# Antibody variants against a DUF4248 domain-containing protein

The target is a DUF4248 domain-containing protein from Bacteroidaceae.

Target sequence, possibly one domain of the protein: MIQEEKAFIIKAYDKAELAELYSPGRTAAAALQTLYRWMQRNMPLQKELNEAGYNKYRHSFLKHEVAIIVKHLGEP

Starting antibody Fv, numbered sequentially along each chain: VH: QVQLVQSGAEVKKPGASVKVSCKASGYTFTFGFIHWVRQAPGQGLEWMGYINTSNGNTKYNEKFRGKATMTSDTSASTAYMELSSLRSDDTAVYYCARSPFFGTGLDYWGQGTTVTVSS VL: DIVMTQSPSTLSASVGDRVTITCKASQDVGFSVAWYQQKPGKAPKLLISDAESLESGVPSRFSGSGSGTEFTLTISSLQPDDFATYFCQQGGEERSTFGQGTKLEIK

The predicted pose of the binder on its target:
């Protein structure tokens, strides 16, 4: 029996939750570190998030921020 | 190499003001935050606030609201902190430090600026 | 504001010892904790970001752990260069706070 994998949905995610989607099988801390490293190296991503009003201190990425992340990093 | 270089030591009388500069090099100045951290003699670290260098937005520790004013000049890649109405208990080393746009931590620090307020 | 309480305030240890410094947050900060080393007359140096991430150039004998409200910094085998003051910092909200510091002294 083959189980169909669920398609990635662009919505709001807790930051650790999105990170674990990009790095499955890692601890939340390790996944988040990896995602942050990728985003930090991607200057167009940083510029676009900043222009969209990204709040570093919010615990989640908003739907439109997730769309920006996926645009630059691809789907998880 | 990322570097933050601060202006030199200041000696001030009570009631005066001081403006400390923090010149950044080795990275794109508008990507990230500049924080200011105070350390009184023999004491720990006290967070004063930050400025988002891309848009000029600031956040202050409430203890320093009205005392400290944080600004930046993107054309000079320099952040500033002005302290007003100085008192003797404002005597401290003042550090600037960078945080990246993502994650926690002040990854690069200036050398510190000693401000001495004496009568 | 979130209070960060470090323990112990002073720790005496010998070269080769394993030491642990603890930081407790007054409310949940997730993984948003950093650790710093400061030597007299010098700016602090970032050791650990996001609770567990070792910064580039920091010796592997340093490690961080924790989430939520309790965090630890461990030095697995103390070296002469490690005698310094250590601070934790929370970054889980806009108004960041530091712990009061732990002075690590040679015994």

All structures and effects on binding described here are computed predictions, not measurements.

## 1. Light-chain G91R

The starting antibody serves as the template, and its light-chain G91, in CDR-L3, only grazes target Y57. Should G91R be made, recognition of the target is predicted to deteriorate. The arginine rests against target Y57 and hydrogen-bonds to it, but also brings a positive charge close to target K56. Repulsion probably outweighs the added contact.

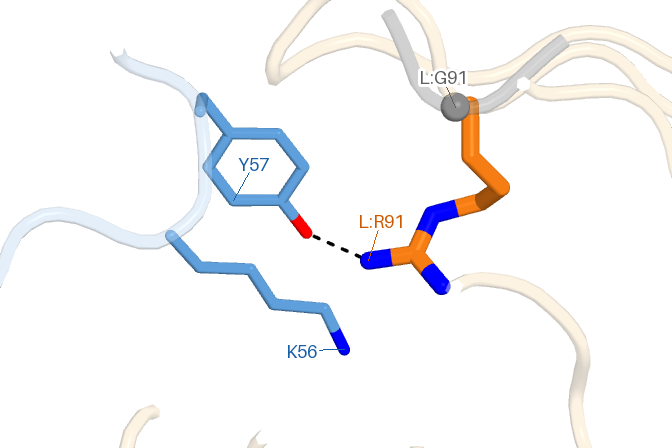
Light-chain G91R beside target K56 and Y57, with the old side chain gray, the new one orange and target residues blue. Each close-up shows one of several predicted models, with close polar atoms joined by dashes; a bond that most other predictions lack is treated as absent in the text.

## 2. Light-chain G91F + E94Y

In CDR-L3, light-chain G91 skims target Y57, while light-chain E94 lies against it. The predicted effect of G91F + E94Y on binding, judged against the template, is neutral. The new phenylalanine packs against target Y57, whereas the new tyrosine scarcely reaches it. Gain and loss may cancel, and neither mutation is kept.

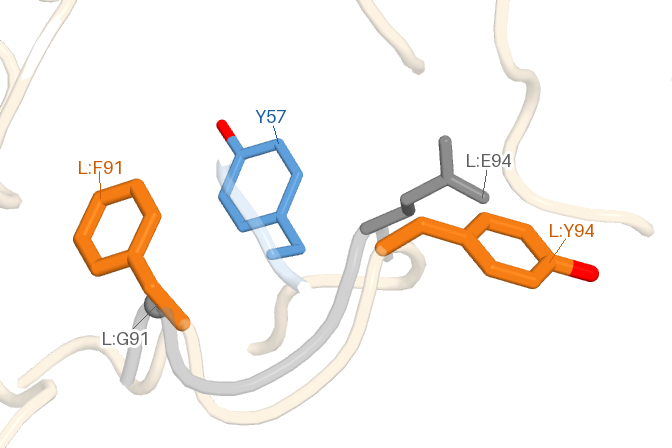
Light-chain G91F + E94Y with target Y57.

## 3. Heavy-chain F102S

Heavy-chain F102, in CDR-H3, nestles among target Y36, M39, Q40, L45, Q46, L49 and Y54. F102S is expected to make the antibody bind the target worse. Of these partners, serine retains only Y36. New hydrogen bonds elsewhere, to target N55 and Y57, apparently cannot make up for vacating a largely hydrophobic pocket.

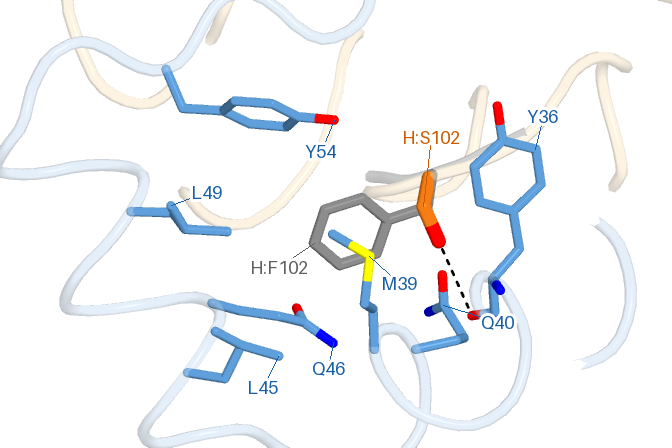
Heavy-chain F102S with target Y36, M39, Q40, L45, Q46, L49 and Y54.

## 4. Heavy-chain Y50L

Heavy-chain Y50, in CDR-H2, leans on target Y57. The Y50L variant's affinity is estimated to be close to that of the template. Leucine preserves the contact, suggesting that nonpolar bulk suffices here without an aromatic ring. The template keeps its tyrosine.

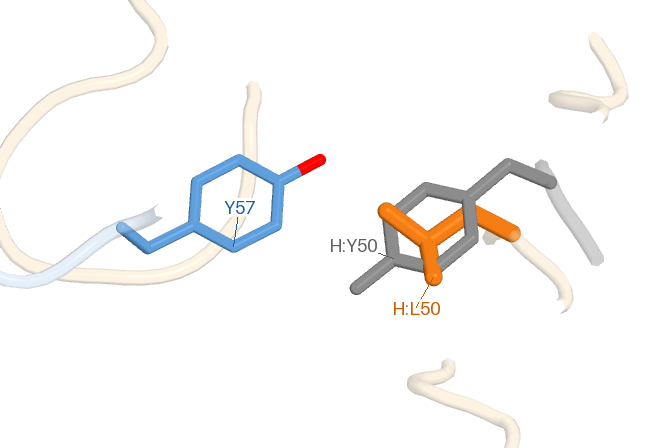
Heavy-chain Y50L with target Y57.

## 5. Heavy-chain F102V

The ring of heavy-chain F102 occupies the pocket between target Y36 and Y54. Should F102V be made, recognition is predicted to deteriorate sharply. No reliable binding geometry emerges, so new contacts cannot be assigned. Valine is presumably too short to replace the ring, although why it fares worse than serine is unexplained.

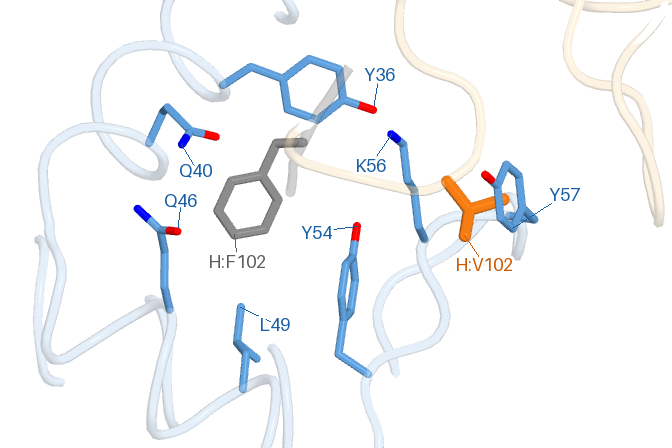
Heavy-chain F102V overlaid on the template's pose, with target Y36, Q40, Q46, L49, Y54, K56 and Y57.

## 6. Heavy-chain F102I + G103D

Next to the pocket-filling heavy-chain F102, the backbone of heavy-chain G103 hydrogen-bonds to target K56. The computed effect of F102I + G103D on binding is a large reduction from the template. The antibody cannot be placed on the target with confidence. Loss of the ring, loss of glycine's flexibility or both could be responsible, and this design cannot separate them.

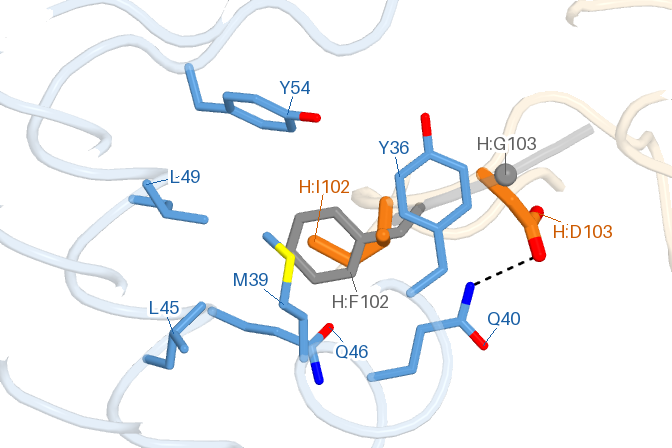
Heavy-chain F102I + G103D with target Y36, M39, Q40, L45, Q46, L49 and Y54.

## 7. Heavy-chain F101I

Heavy-chain F101, in CDR-H3, touches target Q46, N50 and Y54, and its backbone hydrogen-bonds to target Q40. With F101I, the antibody is predicted to bind much as the template does. Isoleucine keeps only the contacts with target Q46 and Y54, so this position seems less dependent on a ring than its neighbor. The mutation is not carried forward.

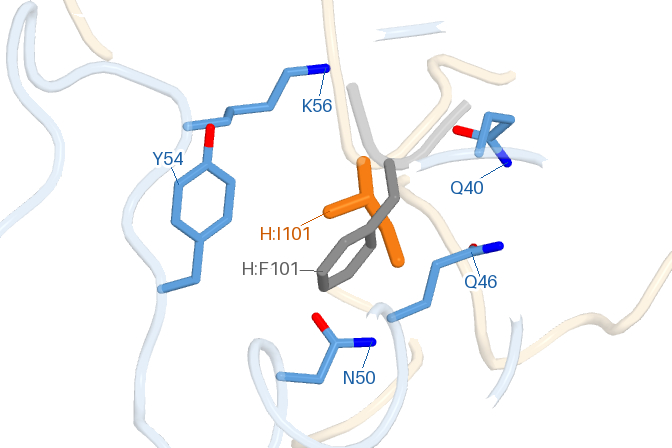
Heavy-chain F101I with target Q40, Q46, N50, Y54 and K56.

## 8. Heavy-chain F102H

The partners of heavy-chain F102 include the nonpolar target residues M39, L45 and L49. The F102H variant's affinity is estimated to be far lower than that of the template. Its bound arrangement is uncertain. Histidine is aromatic but smaller and more polar than phenylalanine, which suggests that a flat ring alone does not satisfy the pocket.

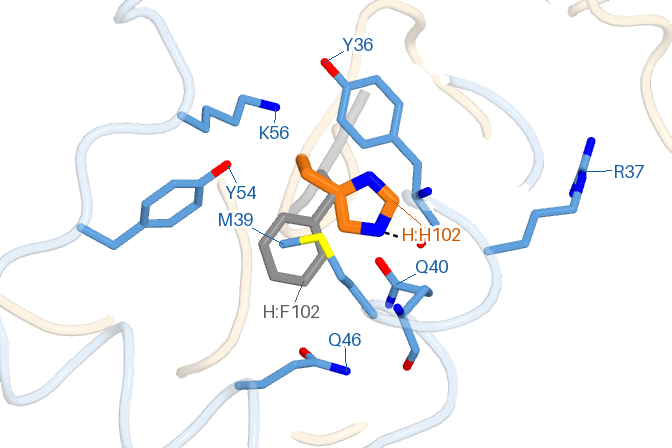
Heavy-chain F102H with target Y36, R37, M39, Q40, Q46, Y54 and K56.

## 9. Heavy-chain F102I

Heavy-chain F102 meets two aromatic residues in its pocket, target Y36 and Y54. Should F102I be made alone, recognition is expected to deteriorate greatly. No dependable complex is obtained, so this mutation suffices for a loss like that of design 6. Isoleucine is hydrophobic, but its branched shape probably fits poorly where a flat ring sat.

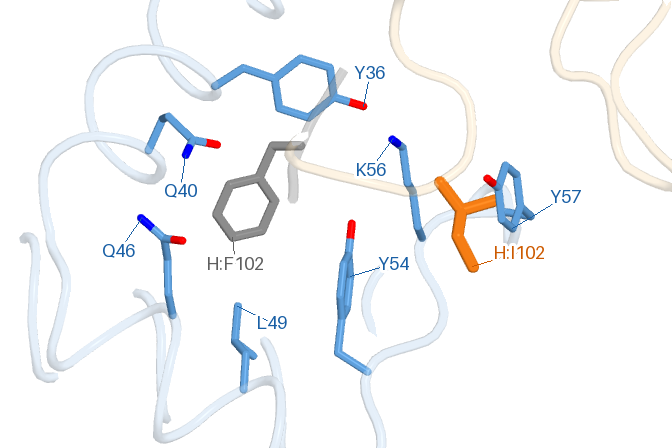
Heavy-chain F102I overlaid on the template's pose, with target Y36, Q40, Q46, L49, Y54, K56 and Y57.

## 10. Heavy-chain S54Y

Heavy-chain S54, in CDR-H2, forms a hydrogen bond with target N50. The predicted effect of S54Y on binding, judged against the template, is an improvement. The tyrosine lies along K47, N50 and E51 of a target helix and hydrogen-bonds to E51. It likely helps by covering more surface while still offering a hydroxyl group. S54Y enters the template.

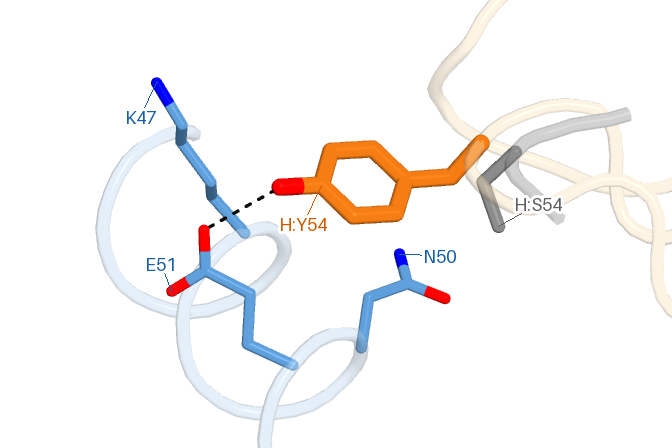
Heavy-chain S54Y with target K47, N50 and E51.

## 11. Heavy-chain F102L + light-chain E94L

In the updated template, heavy-chain F102 fills its pocket and makes a backbone hydrogen bond to target Q40, while light-chain E94 just brushes target Y57. F102L + E94L is predicted to make the antibody bind much worse. The complex is too uncertain for its contacts to be read. Earlier designs point to the missing ring, but a contribution from E94L cannot be excluded.

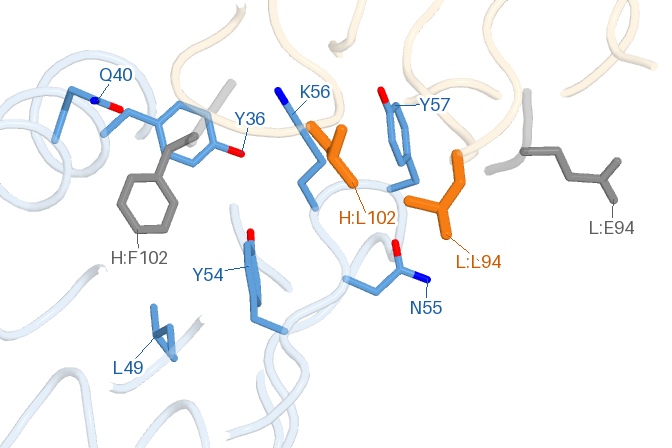
Heavy-chain F102L + light-chain E94L overlaid on the template's pose, with target Y36, Q40, L49, Y54, N55, K56 and Y57.

## 12. Light-chain E94D

Light-chain E94 has only marginal contact with target Y57. The E94D variant's affinity is estimated to be higher than that of the template. Aspartate hydrogen-bonds to target N55, and its backbone pairs with that of target Y57. Light-chain G92 likewise pairs with the backbone of target H59, and heavy-chain W47 comes to rest on target Y57. Since the charge is unchanged, the shorter side chain probably lets CDR-L3 settle against the target loop. E94D joins S54Y in the template.

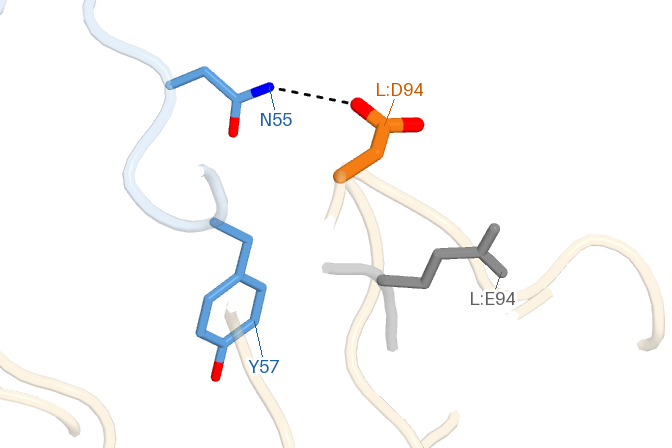
Light-chain E94D with target N55 and Y57.

## 13. Heavy-chain H35K

Heavy-chain H35, in CDR-H1, sits against target Y57. Should H35K be made, recognition is predicted to deteriorate severely. Lysine hydrogen-bonds to target Y57, but heavy-chain W47 loses contact with that residue, and heavy-chain F101 parts from target L49 and Y54. A flexible, charged side chain may be costly to enclose here, disturbing the surrounding packing.

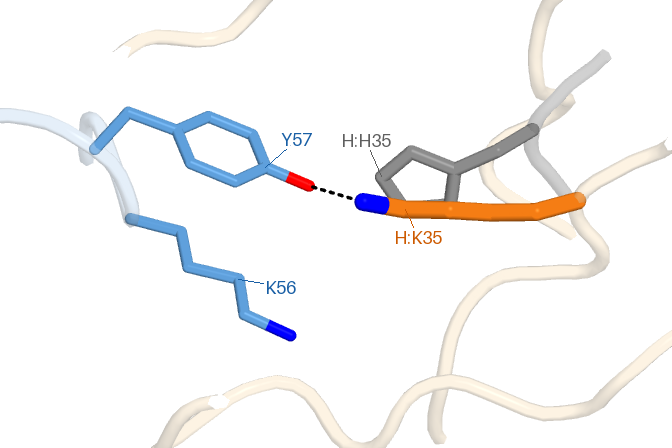
Heavy-chain H35K with target K56 and Y57.

## 14. Heavy-chain F102N

Heavy-chain F102 now contacts target Y36, M39, Q40, Q46, L49 and Y54. The modelled effect of F102N on binding, relative to the template, is a large reduction. No trustworthy binding mode is found. A small polar amide is presumably a poor substitute for the ring's broad nonpolar face.

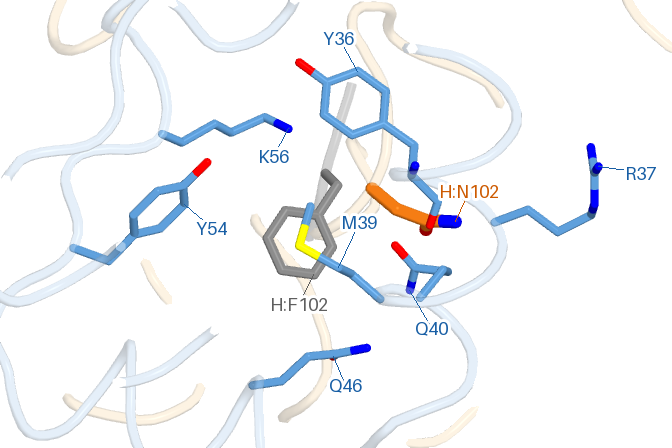
Heavy-chain F102N overlaid on the template's pose, with target Y36, R37, M39, Q40, Q46, Y54 and K56.

## 15. Light-chain G30P

Light-chain G30, in CDR-L1, lies just within reach of target H59. G30P is expected to make the antibody bind worse than the template. Proline packs against target H59, but the backbone bond between that residue and light-chain G92 disappears, as does the contact of heavy-chain W47 with target Y57. The rigid proline may nudge the target loop out of alignment with CDR-L3.

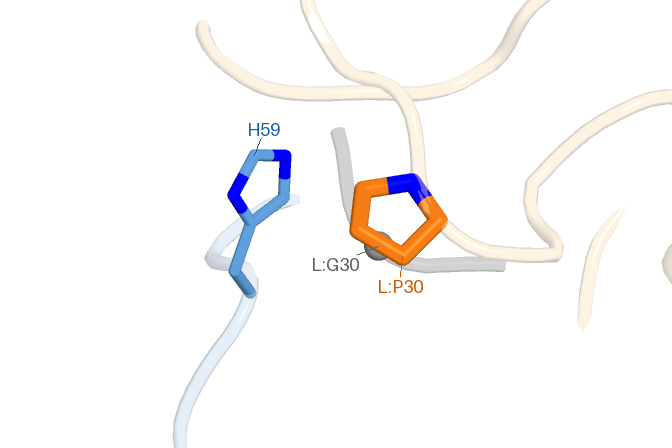
Light-chain G30P with target H59.

## 16. Heavy-chain N52Q

Heavy-chain N52, in CDR-H2, hydrogen-bonds to target N50. The N52Q variant's affinity is estimated to be lower than that of the template. The longer amide bonds to the backbone of target Y54 instead, while target Y57 exchanges heavy-chain H35 and W47 for heavy-chain F33. With gains as well as losses, the contacts do not clearly explain the decline.

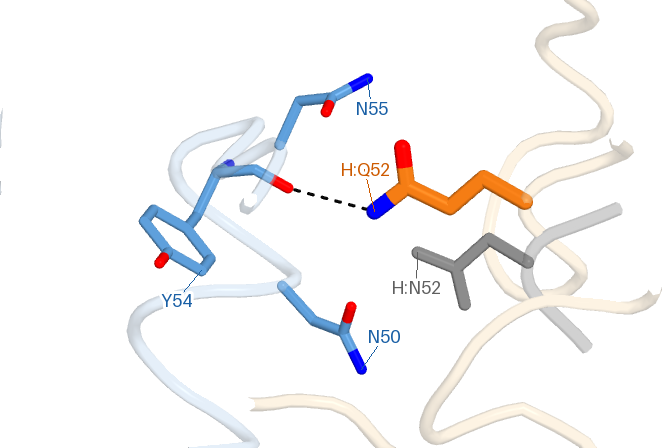
Heavy-chain N52Q with target N50, Y54 and N55.

## 17. Heavy-chain F101M + light-chain G92Y

Heavy-chain F101 touches target Q46, L49, N50 and Y54, with backbone hydrogen bonds to target Q40 and K56. Light-chain G92 pairs with the backbone of target H59. Should F101M + G92Y be made, recognition is predicted to improve greatly.

Methionine keeps only the contacts with target Q46 and N50, and the tyrosine packs against target H59 in place of the backbone bond. Heavy-chain T30, F31 and F33 gain contacts with target N50, K47 and Y57, respectively, while heavy-chain H35, W47 and N52 lose theirs. Similar shifts accompany the decline in design 16, so they are unlikely to explain the gain alone. Ring packing on target H59 and the adaptability of methionine are both plausible causes, but neither mutation is tested separately. Both are kept.

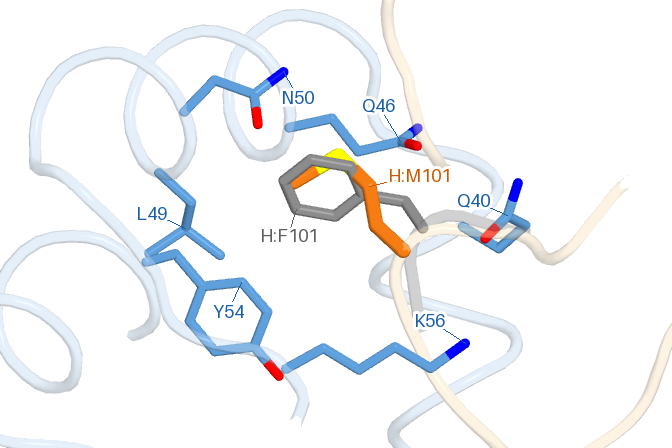
Heavy-chain F101M with target Q40, Q46, L49, N50, Y54 and K56.

## The resulting antibody and the target's preferences

Design 17 is the best of the series, carrying heavy-chain S54Y + F101M and light-chain G92Y + E94D. Its interface is modelled with confidence, and it is predicted to bind far better than the starting antibody.

Final sequence: VH: QVQLVQSGAEVKKPGASVKVSCKASGYTFTFGFIHWVRQAPGQGLEWMGYINTYNGNTKYNEKFRGKATMTSDTSASTAYMELSSLRSDDTAVYYCARSPMFGTGLDYWGQGTTVTVSS VL: DIVMTQSPSTLSASVGDRVTITCKASQDVGFSVAWYQQKPGKAPKLLISDAESLESGVPSRFSGSGSGTEFTLTISSLQPDDFATYFCQQGYEDRSTFGQGTKLEIK

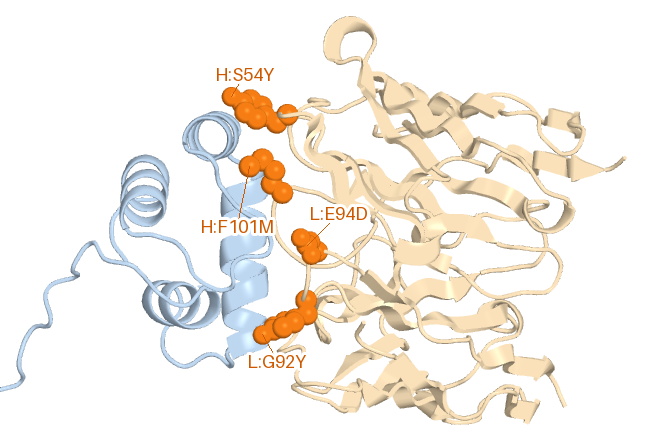
The whole final complex, with the target pale blue, the antibody pale orange and side chains that differ from the start as orange spheres.

Above all, the predictions favor phenylalanine at heavy-chain position 102, seated among target Y36, M39, Q40, Q46, L49 and Y54. Around this anchor, heavy-chain S99 and the backbones of heavy-chain P100 and G103 hold target K56 through hydrogen bonds. Heavy-chain position 101 is more permissive, accepting phenylalanine, isoleucine or, alongside light-chain G92Y, methionine.

Along the target helix bearing N50, where heavy-chain F31 also packs, tyrosine is favored over serine at heavy-chain position 54. The target loop from N55 to H59 is best served by a short aspartate at light-chain position 94 and, at least together with heavy-chain F101M, a tyrosine at light-chain position 92. Target Y57 accepts either tyrosine or leucine at heavy-chain position 50.

The predictions disfavor every replacement tried for heavy-chain F102, whether polar, aliphatic or a smaller ring. They also argue against a positive side chain at light-chain position 91 or heavy-chain position 35, proline at light-chain position 30 and a longer amide at heavy-chain position 52. Each of these four makes a new contact yet lowers predicted binding, so an added contact must be weighed against the charge it brings and the neighbors it displaces.